Client: My starting design is an 83-residue minibinder against the cell filamentation protein Fic from Eubacterium maltosivorans. How does it sit?

Target: MVKNELLECLLREKEARHSNGVIYYYTQTKMAYNSNRFEGNRLSEDQVREIFLKNTILSSNNIPVDINDIIKTINHFNAFDYMLEIAREPLTEKVIKKFHFLLNRGTICEYTKDRIEAYINNQNMESILSEYAINILLEKYNTLIKKSLHNLIEFYMQFEMIHPFKEGNGKVGRLILFKECLNSGIMPFIIMKDFRLYYKREINDYEKKKRYLNEICLLSQDQYRTICKYFQII

Starting design: MRRRRGFLEDNDELKILVEFARENGLIDEDADIDFFSESELRELWAKVRKALEDTDDEDAIKMLIKIENILDFLIFLIADDDR

Predicted complex (target, then binder):
């Protein structure tokens, strides 16, 4: 079972700026890579690691790199750091909007449109109905005294179904999931980009989709636990 | 080298996963995955991904995903050491 040692280790390593080979570096780069790749980011894992370590991009002759992919990668690092800082705080609409804002800050789409309108849209949910649905979901979730992994996965699924933002909902949801694991004493995990491809027979049945997601989360949690053991955190 | 060998040798679940891979022809009977090069690990990773595409057995899928996760971490460790 996860103790306070993991969050304390992640925060300590973040502040000390430890080199590669620590859990913070592993988690930051793997989450940014996999989570952004779910949303169409084309950077390789090596490119993500190079950005994290050196603030440079590995050259790829004659293959253009979308600058939004680089920006979104850096944004994910910053959103993850914010998540660690507020990991033990209650989950609120303000936190959810802040995750979305940080994840989408400074993208090229923002620069090619009215900057004030783009900035406002980046901070707000898409509709009043979506915002209302999110607040109902949060109220129900926050009445739970002791949250289980099932409660976190249910929140994640309901968040994805509400779809409160124009884009980036999956990335926000995965940050929430990691945060709430830390806040609830549950071992967190990183969902790898390819897991959906392996359950290709099931699409429209909510209960079956929930079962598959639960299995993916448990497998990812076992992997992260193994990595934490390797780094001698647990 | 000790880091990588100790990781795999000290985990009973990993031994079960390696035997599953061996039984399903993903690695040779006498192969010792602790001594695989990055190239050999990536080759095995590709075989695991191919097997995931070809199987509908949910229990086999779980085992293959676990093997893929281990290979991904081993490749991460080698790439990290080379930088």
């Amino acid at each position: 079972m996860v103790k306070n040692e993991l969050l304390e280790c992640l925060l300590r390593e973040k502040e000390a700026r430890h080199s590669n080979g620590v859990i913070y570096y592993y988690t930051q780069t793997k989450m940014a890579y996999n989570s952004n790749r779910f949303e169409g980011n084309r950077l390789s894992e090596d490119q993500v690691r190079e950005i994290f370590l050196k603030n440079t991009i590995l050259s790829s002759n004659n293959i253009p790199v979308d600058i939004n992919d680089i920006i979104k990668t850096i944004n994910h690092f910053n959103a993850f750091d914010y998540m660690l800082e507020i990991a033990r705080e209650p989950l609120t609409e303000k936190v959810i909007k802040k995750f979305h804002f940080l994840l989408n800050r400074g993208t090229i789409c923002e620069y090619t449109k009215d900057r004030i309108e783009a900035y406002i849209n980046n901070q707000n949910m898409e509709s009043i109905l979506s915002e209302y649905a999110i607040n109902i979901l949060l109220e129900k979730y926050n009445t739970l005294i002791k949250k289980s992994l099932h409660n976190l996965i249910e929140f994640y699924m309901q968040f994805e179904m509400i779809h409160p933002f124009k884009e980036g909902n999956g990335k926000v949801g995965r940050l929430i999931l990691f945060k709430e694991c830390l806040n609830s004493g549950i071992m967190p995990f990183i969902i790898m980009k390819d897991f959906r491809l392996y359950y290709k027979r099931e699409i429209n049945d909510y209960e079956k989709k929930k079962r598959y997601l639960n299995e993916i989360c448990l497998l990812s949690q076992d992997q992260y636990r193994t990595i934490c053991k390797y780094f001698q955190i647990i | 080298m000790r880091r990588r060998r100790g990781f795999l040798e000290d985990n009973d679940e990993l031994k079960i996963l390696v035997e599953f891979a061996r039984e399903n022809g993903l690695i040779d009977e006498d192969a010792d995955i602790d001594f695989f090069s990055e190239s050999e690990l990536r080759e095995l990773w590709a075989k695991v991904r191919k097997a995931l595409e070809d199987t509908d057995d949910e229990d086999a899928i779980k085992m293959l995903i676990k093997i893929e996760n281990i290979l991904d971490f081993l490749i991460f460790l080698i790439a990290d050491d080379d930088r």

Consultant: Mostly through its fourth helix, which lies across a largely helical site. Binder Ile65 rests on target Phe195, Tyr198 and Leu219, while binder Phe73 and Phe76 meet a patch rich in tyrosines. Binder Asp72 pairs with target Lys30, and the first and third helices add further contacts. All structures and effects here are computed, not measured, with outcomes drawn from how a model rates the predicted interface. Each mutant is compared with the template, the best design so far.

Client: What does Lys62Met do?

Consultant: Predicted affinity is essentially unchanged. This fourth-helix position trades a salt bridge with target Glu215 for packing on Leu219, and the two may roughly balance. The template keeps lysine.

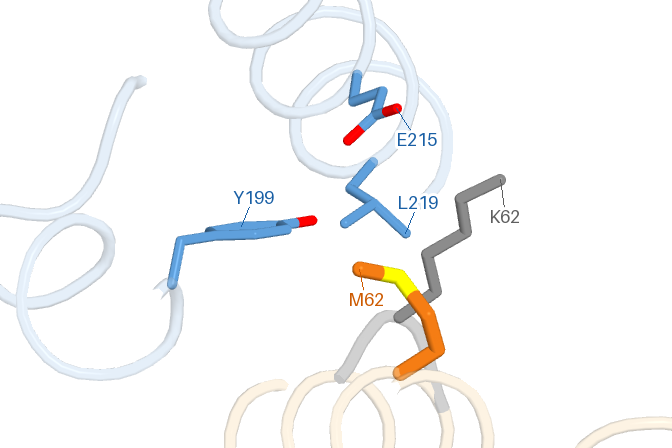
Lys62Met near target Tyr199, Glu215 and Leu219, with the old side chain gray, the new one orange and target residues blue. In every panel, a dashed line is a polar contact in that particular model; only those that persist from model to model count as bonds in the text.

Client: And Leu52Asp with Asp80Gly?

Consultant: That mutant ranks about level, so it is set aside. In the third helix, residue 52 leaves target Tyr198 and forms a salt bridge with Arg196. Gly80 gives up the aspartate's contacts with target Asn20 and Gly21. A gain could be masking a loss, or both could be minor.

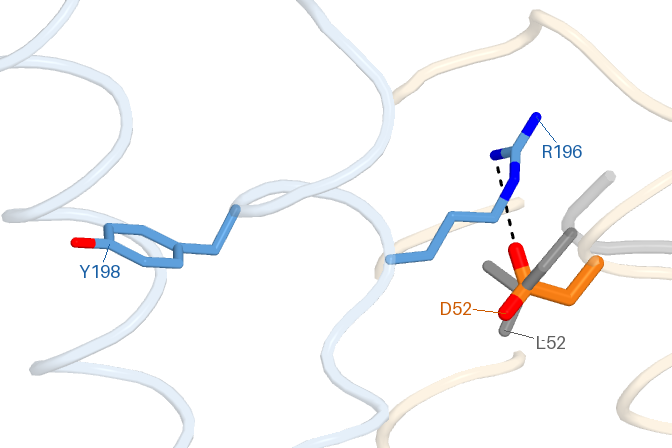
Leu52Asp beside target Arg196 and Tyr198.

Client: How about Glu68Val and Phe76Met?

Consultant: Predicted affinity falls, and neither is kept. Val68 loses the hydrogen bond to target Tyr198 and only grazes Asp194. Met76 still meets target Tyr25, Tyr26 and Arg49, but no longer Lys30. Both side chains may fill their sites less well, though their effects can't be separated.

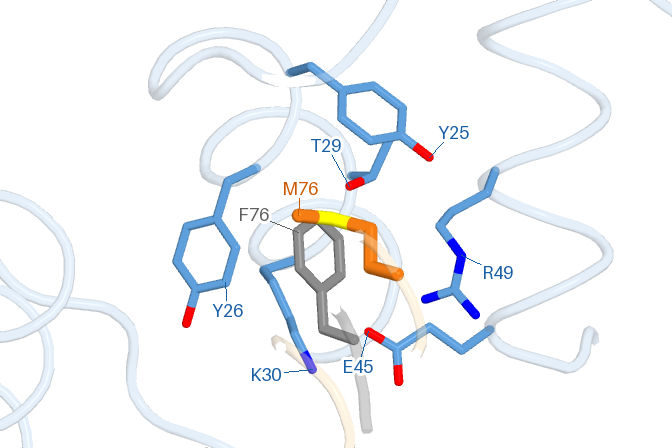
Phe76Met among target Tyr25, Tyr26, Thr29, Lys30, Glu45 and Arg49.

Client: What happens with Glu53Trp plus Leu77Val?

Consultant: This is expected to be a weaker binder, so the template stands. Residue 53 keeps its backbone hydrogen bond to target Lys200, and residue 77 still lies against Tyr230. Binder Phe76 slips off target Lys30, but the contacts offer no clear explanation.

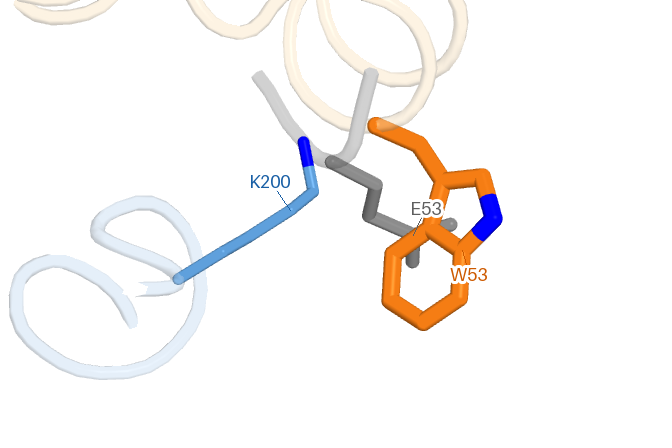
Glu53Trp next to target Lys200.

Client: Suppose I combine Glu68Lys and Phe73Met?

Consultant: The pair ranks lower and is dropped. Lys68 leans on target Asp194 but loses the hydrogen bond to Tyr198. Phe73 nestles among target Tyr26, Ile227, Tyr230 and Phe231, whereas methionine meets Gln223, Thr226 and Ile227. Leaving those aromatic rings is a plausible cost, although either mutation could be responsible.

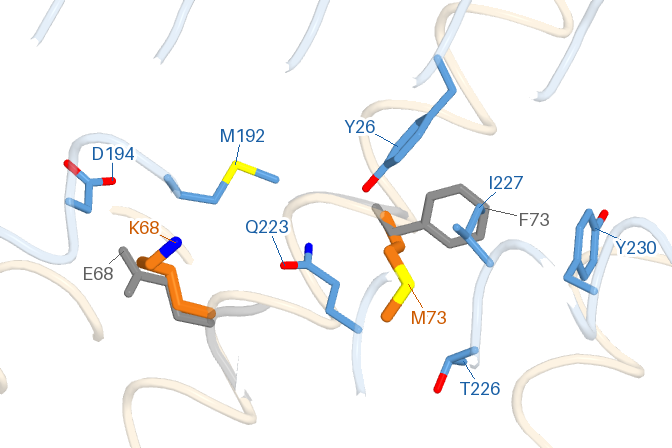
Phe73Met and Glu68Lys with target Tyr26, Met192, Asp194, Gln223, Thr226, Ile227 and Tyr230.

Client: What about Arg3His with Phe73Trp?

Consultant: Predicted affinity falls sharply, and both are discarded. The model cannot place this binder reliably, so there are no new contacts to interpret. Binder Arg3 only skims target Tyr230 from a loop, which makes crowding by the larger ring at 73 the likelier cause, though that remains an inference.

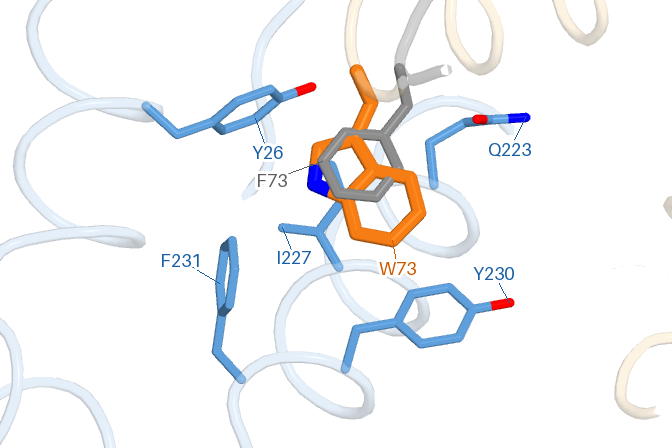
Phe73Trp with target Tyr26, Gln223, Ile227, Tyr230 and Phe231.

Client: And Phe73Arg alone?

Consultant: It ranks lower, so phenylalanine stays. Arginine makes a hydrogen bond to target Gln223 and touches Thr226 and Ile227, but abandons Tyr26, Tyr230 and Phe231. As a lone mutation, it suggests that a new polar contact cannot make up for a ring that fits this hydrophobic pocket.

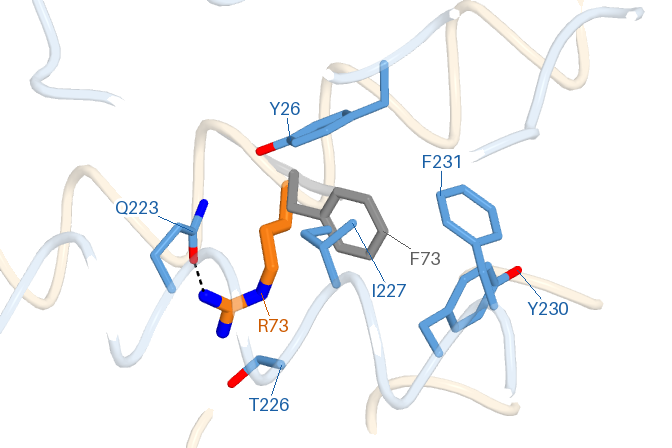
Phe73Arg amid target Tyr26, Gln223, Thr226, Ile227, Tyr230 and Phe231.

Client: How do Glu53Gln and Ile61Leu fare?

Consultant: Predicted affinity holds steady, leaving the template as it is. Gln53 retains the backbone hydrogen bond to target Lys200, which needs no particular side chain. At 61, packing moves from target Tyr199 to Tyr198, apparently an even exchange.

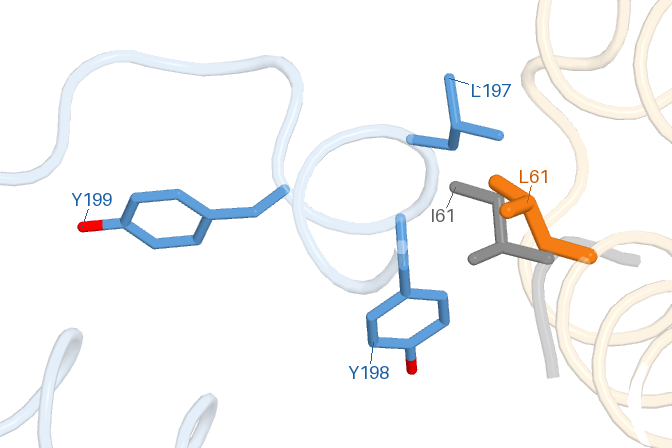
Ile61Leu beside target Leu197, Tyr198 and Tyr199.

Client: What does Phe76Trp do?

Consultant: Predicted affinity rises, and this mutant becomes the template. Tryptophan keeps the contacts with target Tyr25, Tyr26, Lys30 and Arg49, and also reaches Gly21 and Phe231. Its broader ring probably covers surface that phenylalanine leaves open. With nothing else changed, the credit belongs to this mutation.

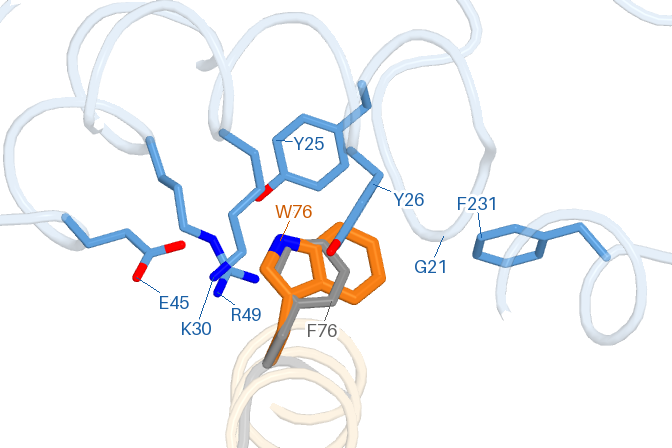
Phe76Trp among target Gly21, Tyr25, Tyr26, Lys30, Glu45, Arg49 and Phe231.

Client: And Asp72Glu?

Consultant: It is expected to be a weaker binder, so aspartate remains. Both acids form a salt bridge with target Lys30 and sit near the like-charged Glu45. The contacts don't account for the difference; perhaps the longer side chain fits less comfortably in the same space.

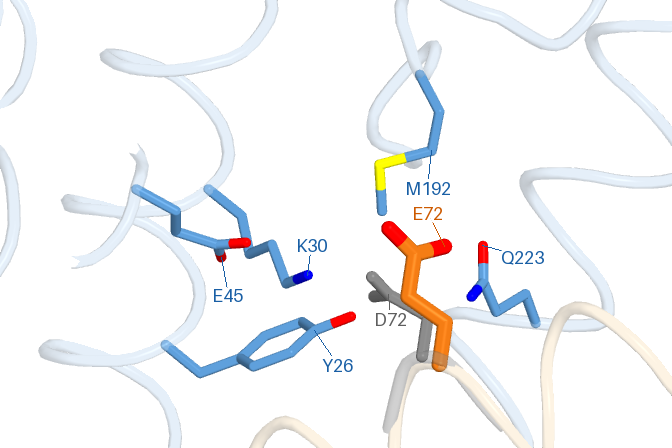
Asp72Glu near target Tyr26, Lys30, Glu45, Met192 and Gln223.

Client: What if I pair Lys62Tyr with Asp72Gln?

Consultant: That mutant ranks far lower and is rejected. Tyr62 replaces the salt bridge to target Glu215 with a hydrogen bond and packs against Leu219. Neutral Gln72 loses the salt bridge to Lys30, making only glancing contact there and at Met192. Since methionine is tolerated at 62, I suspect position 72, but tyrosine could contribute.

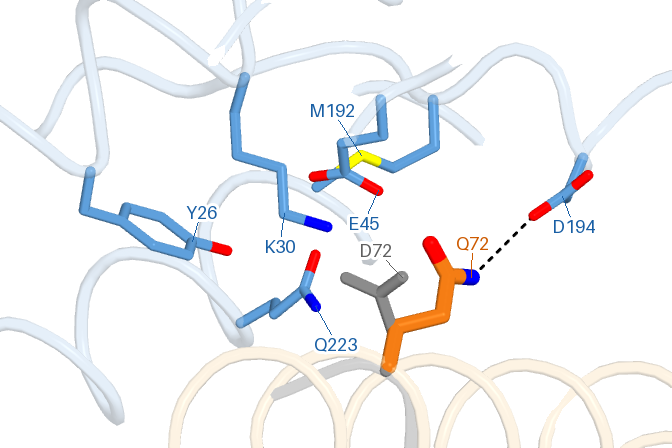
Asp72Gln with target Tyr26, Lys30, Glu45, Met192, Asp194 and Gln223.

Client: How about Asn69Leu and Asp80Glu?

Consultant: Together they are expected to make a stronger binder, and both enter the template. Leu69 preserves the packing and backbone hydrogen bond with target Gln223 while adding Leu219, a natural hydrophobic partner. The longer Glu80 moves from target Asn20 and Gly21 to a hydrogen bond with Tyr25. Either or both could supply the gain.

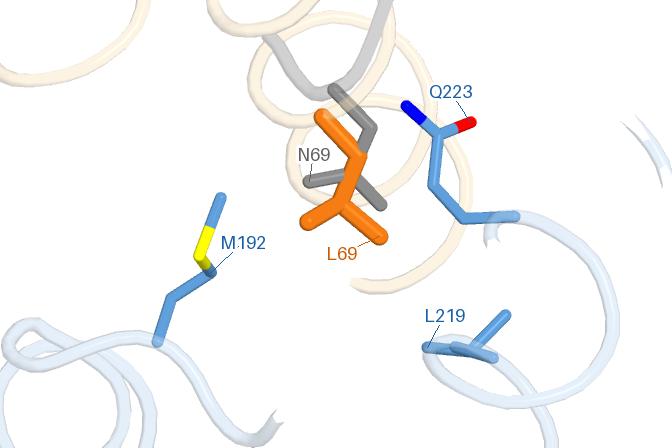
Asn69Leu beside target Met192, Leu219 and Gln223.

Client: What comes of Gly6Ala with Glu68Phe?

Consultant: The mutant ranks higher and takes over as template. Glu68 makes a hydrogen bond to target Tyr198 but sits close to negative Asp194. Phenylalanine gives up that bond, removes the repulsion and packs on Met192, Asp194 and Phe195. Valine and lysine also remove the acid, yet appear in lower-ranked pairs, so the ring's packing may be what matters. Ala6 merely brushes target Tyr230, but could help by steadying the first helix.

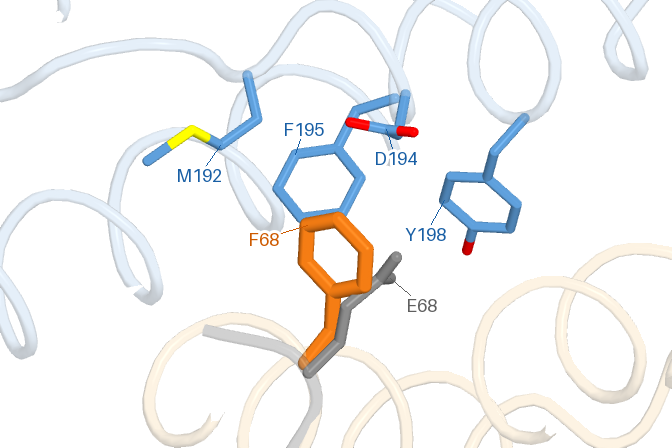
Glu68Phe against target Met192, Asp194, Phe195 and Tyr198.

Client: And Arg3Lys plus Glu58Lys?

Consultant: Predicted affinity hardly moves, and neither is adopted. In this template, binder Arg3 has a backbone hydrogen bond with target Tyr230, while Glu58 pairs with Arg211 and rests on Tyr212. The lysines lose these interactions, suggesting that these outlying contacts contribute little.

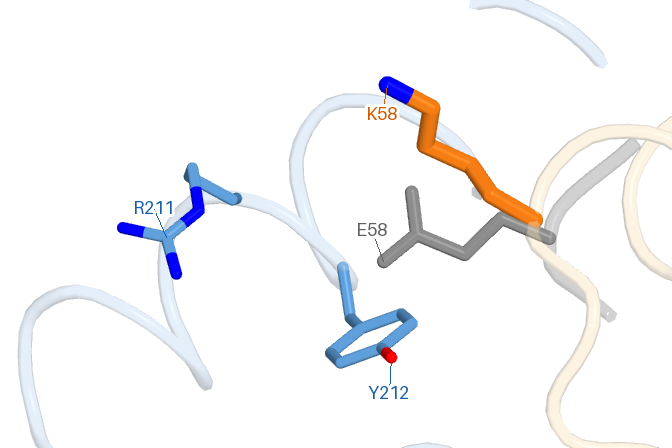
Glu58Lys near target Arg211 and Tyr212.

Client: What about Ala6Ser?

Consultant: It ranks much the same, so alanine stays. Both small side chains only just reach target Tyr230, and the added hydroxyl finds no steady partner on the target.

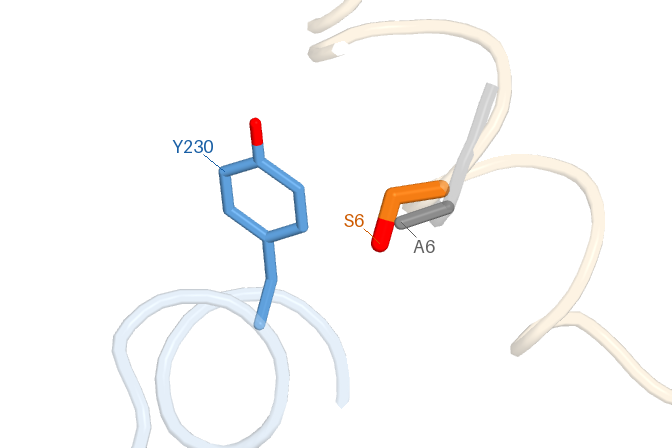
Ala6Ser next to target Tyr230.

Client: And Glu53Asn with Lys62Arg?

Consultant: There is no real shift in predicted affinity, so the template is retained. Residue 53, which has no stable contact in this template, picks up a backbone hydrogen bond to target Arg201. Arg62 reproduces lysine's salt bridge with Glu215 and its packing on Leu219, as one might expect from another long, positive side chain.

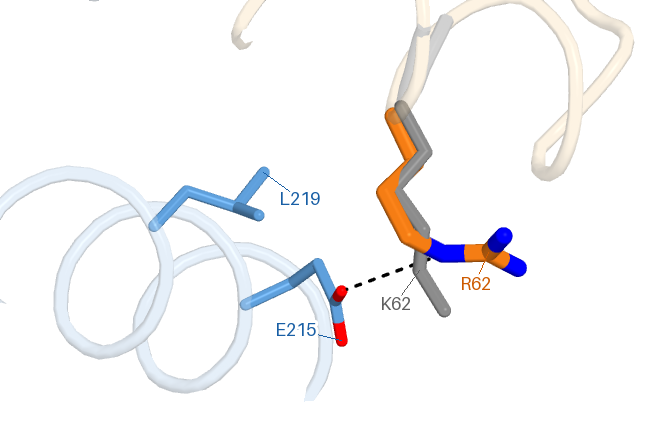
Lys62Arg beside target Glu215 and Leu219.

Client: Which design is best overall?

Consultant: The template carrying Gly6Ala, Glu68Phe, Asn69Leu, Phe76Trp and Asp80Glu. It ranks far higher than the start and its interface is confidently predicted, though whether it really binds is unknown.

Final design: MRRRRAFLEDNDELKILVEFARENGLIDEDADIDFFSESELRELWAKVRKALEDTDDEDAIKMLIKIFLILDFLIWLIAEDDR

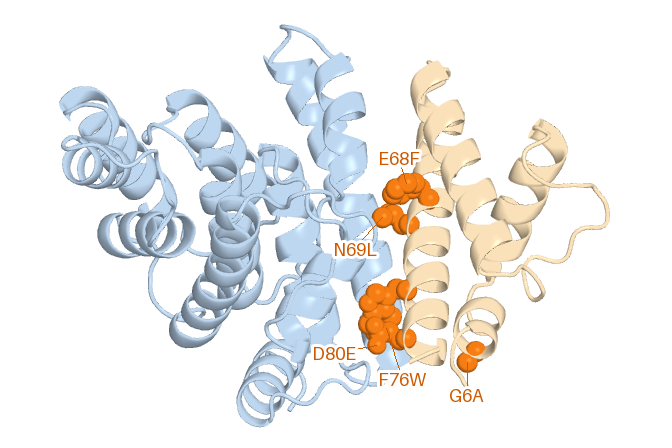
The whole final complex, with the target pale blue, the binder pale orange and side chains that differ from the start as orange spheres.

Client: So what does this target want from a binder?

Consultant: The predictions favor a helix with a well-fitted, mostly hydrophobic face. They favor phenylalanine at binder position 73, among target Tyr26, Ile227, Tyr230 and Phe231, and the broader tryptophan at 76, against Tyr25, Tyr26, Lys30 and Phe231. Binder Ile65, Phe68 and Leu69 together cover target Met192, Phe195 and Leu219, although the evidence for 68 and 69 comes from paired mutations and 65 is never varied.

Among polar residues, they favor a short aspartate at 72 facing target Lys30. Glutamate at 80, also introduced in a pair, reaches target Tyr25 and Arg49 in the final complex. Binder positions 6, 58 and 62 look more forgiving.

The predictions argue against replacing Phe73, lengthening or neutralizing Asp72 and, less certainly, putting methionine at 76 or valine or lysine at 68. Extra hydrogen bonds or salt bridges at the edges seem to offer little, while the modelled gains all come with added packing along the fourth helix.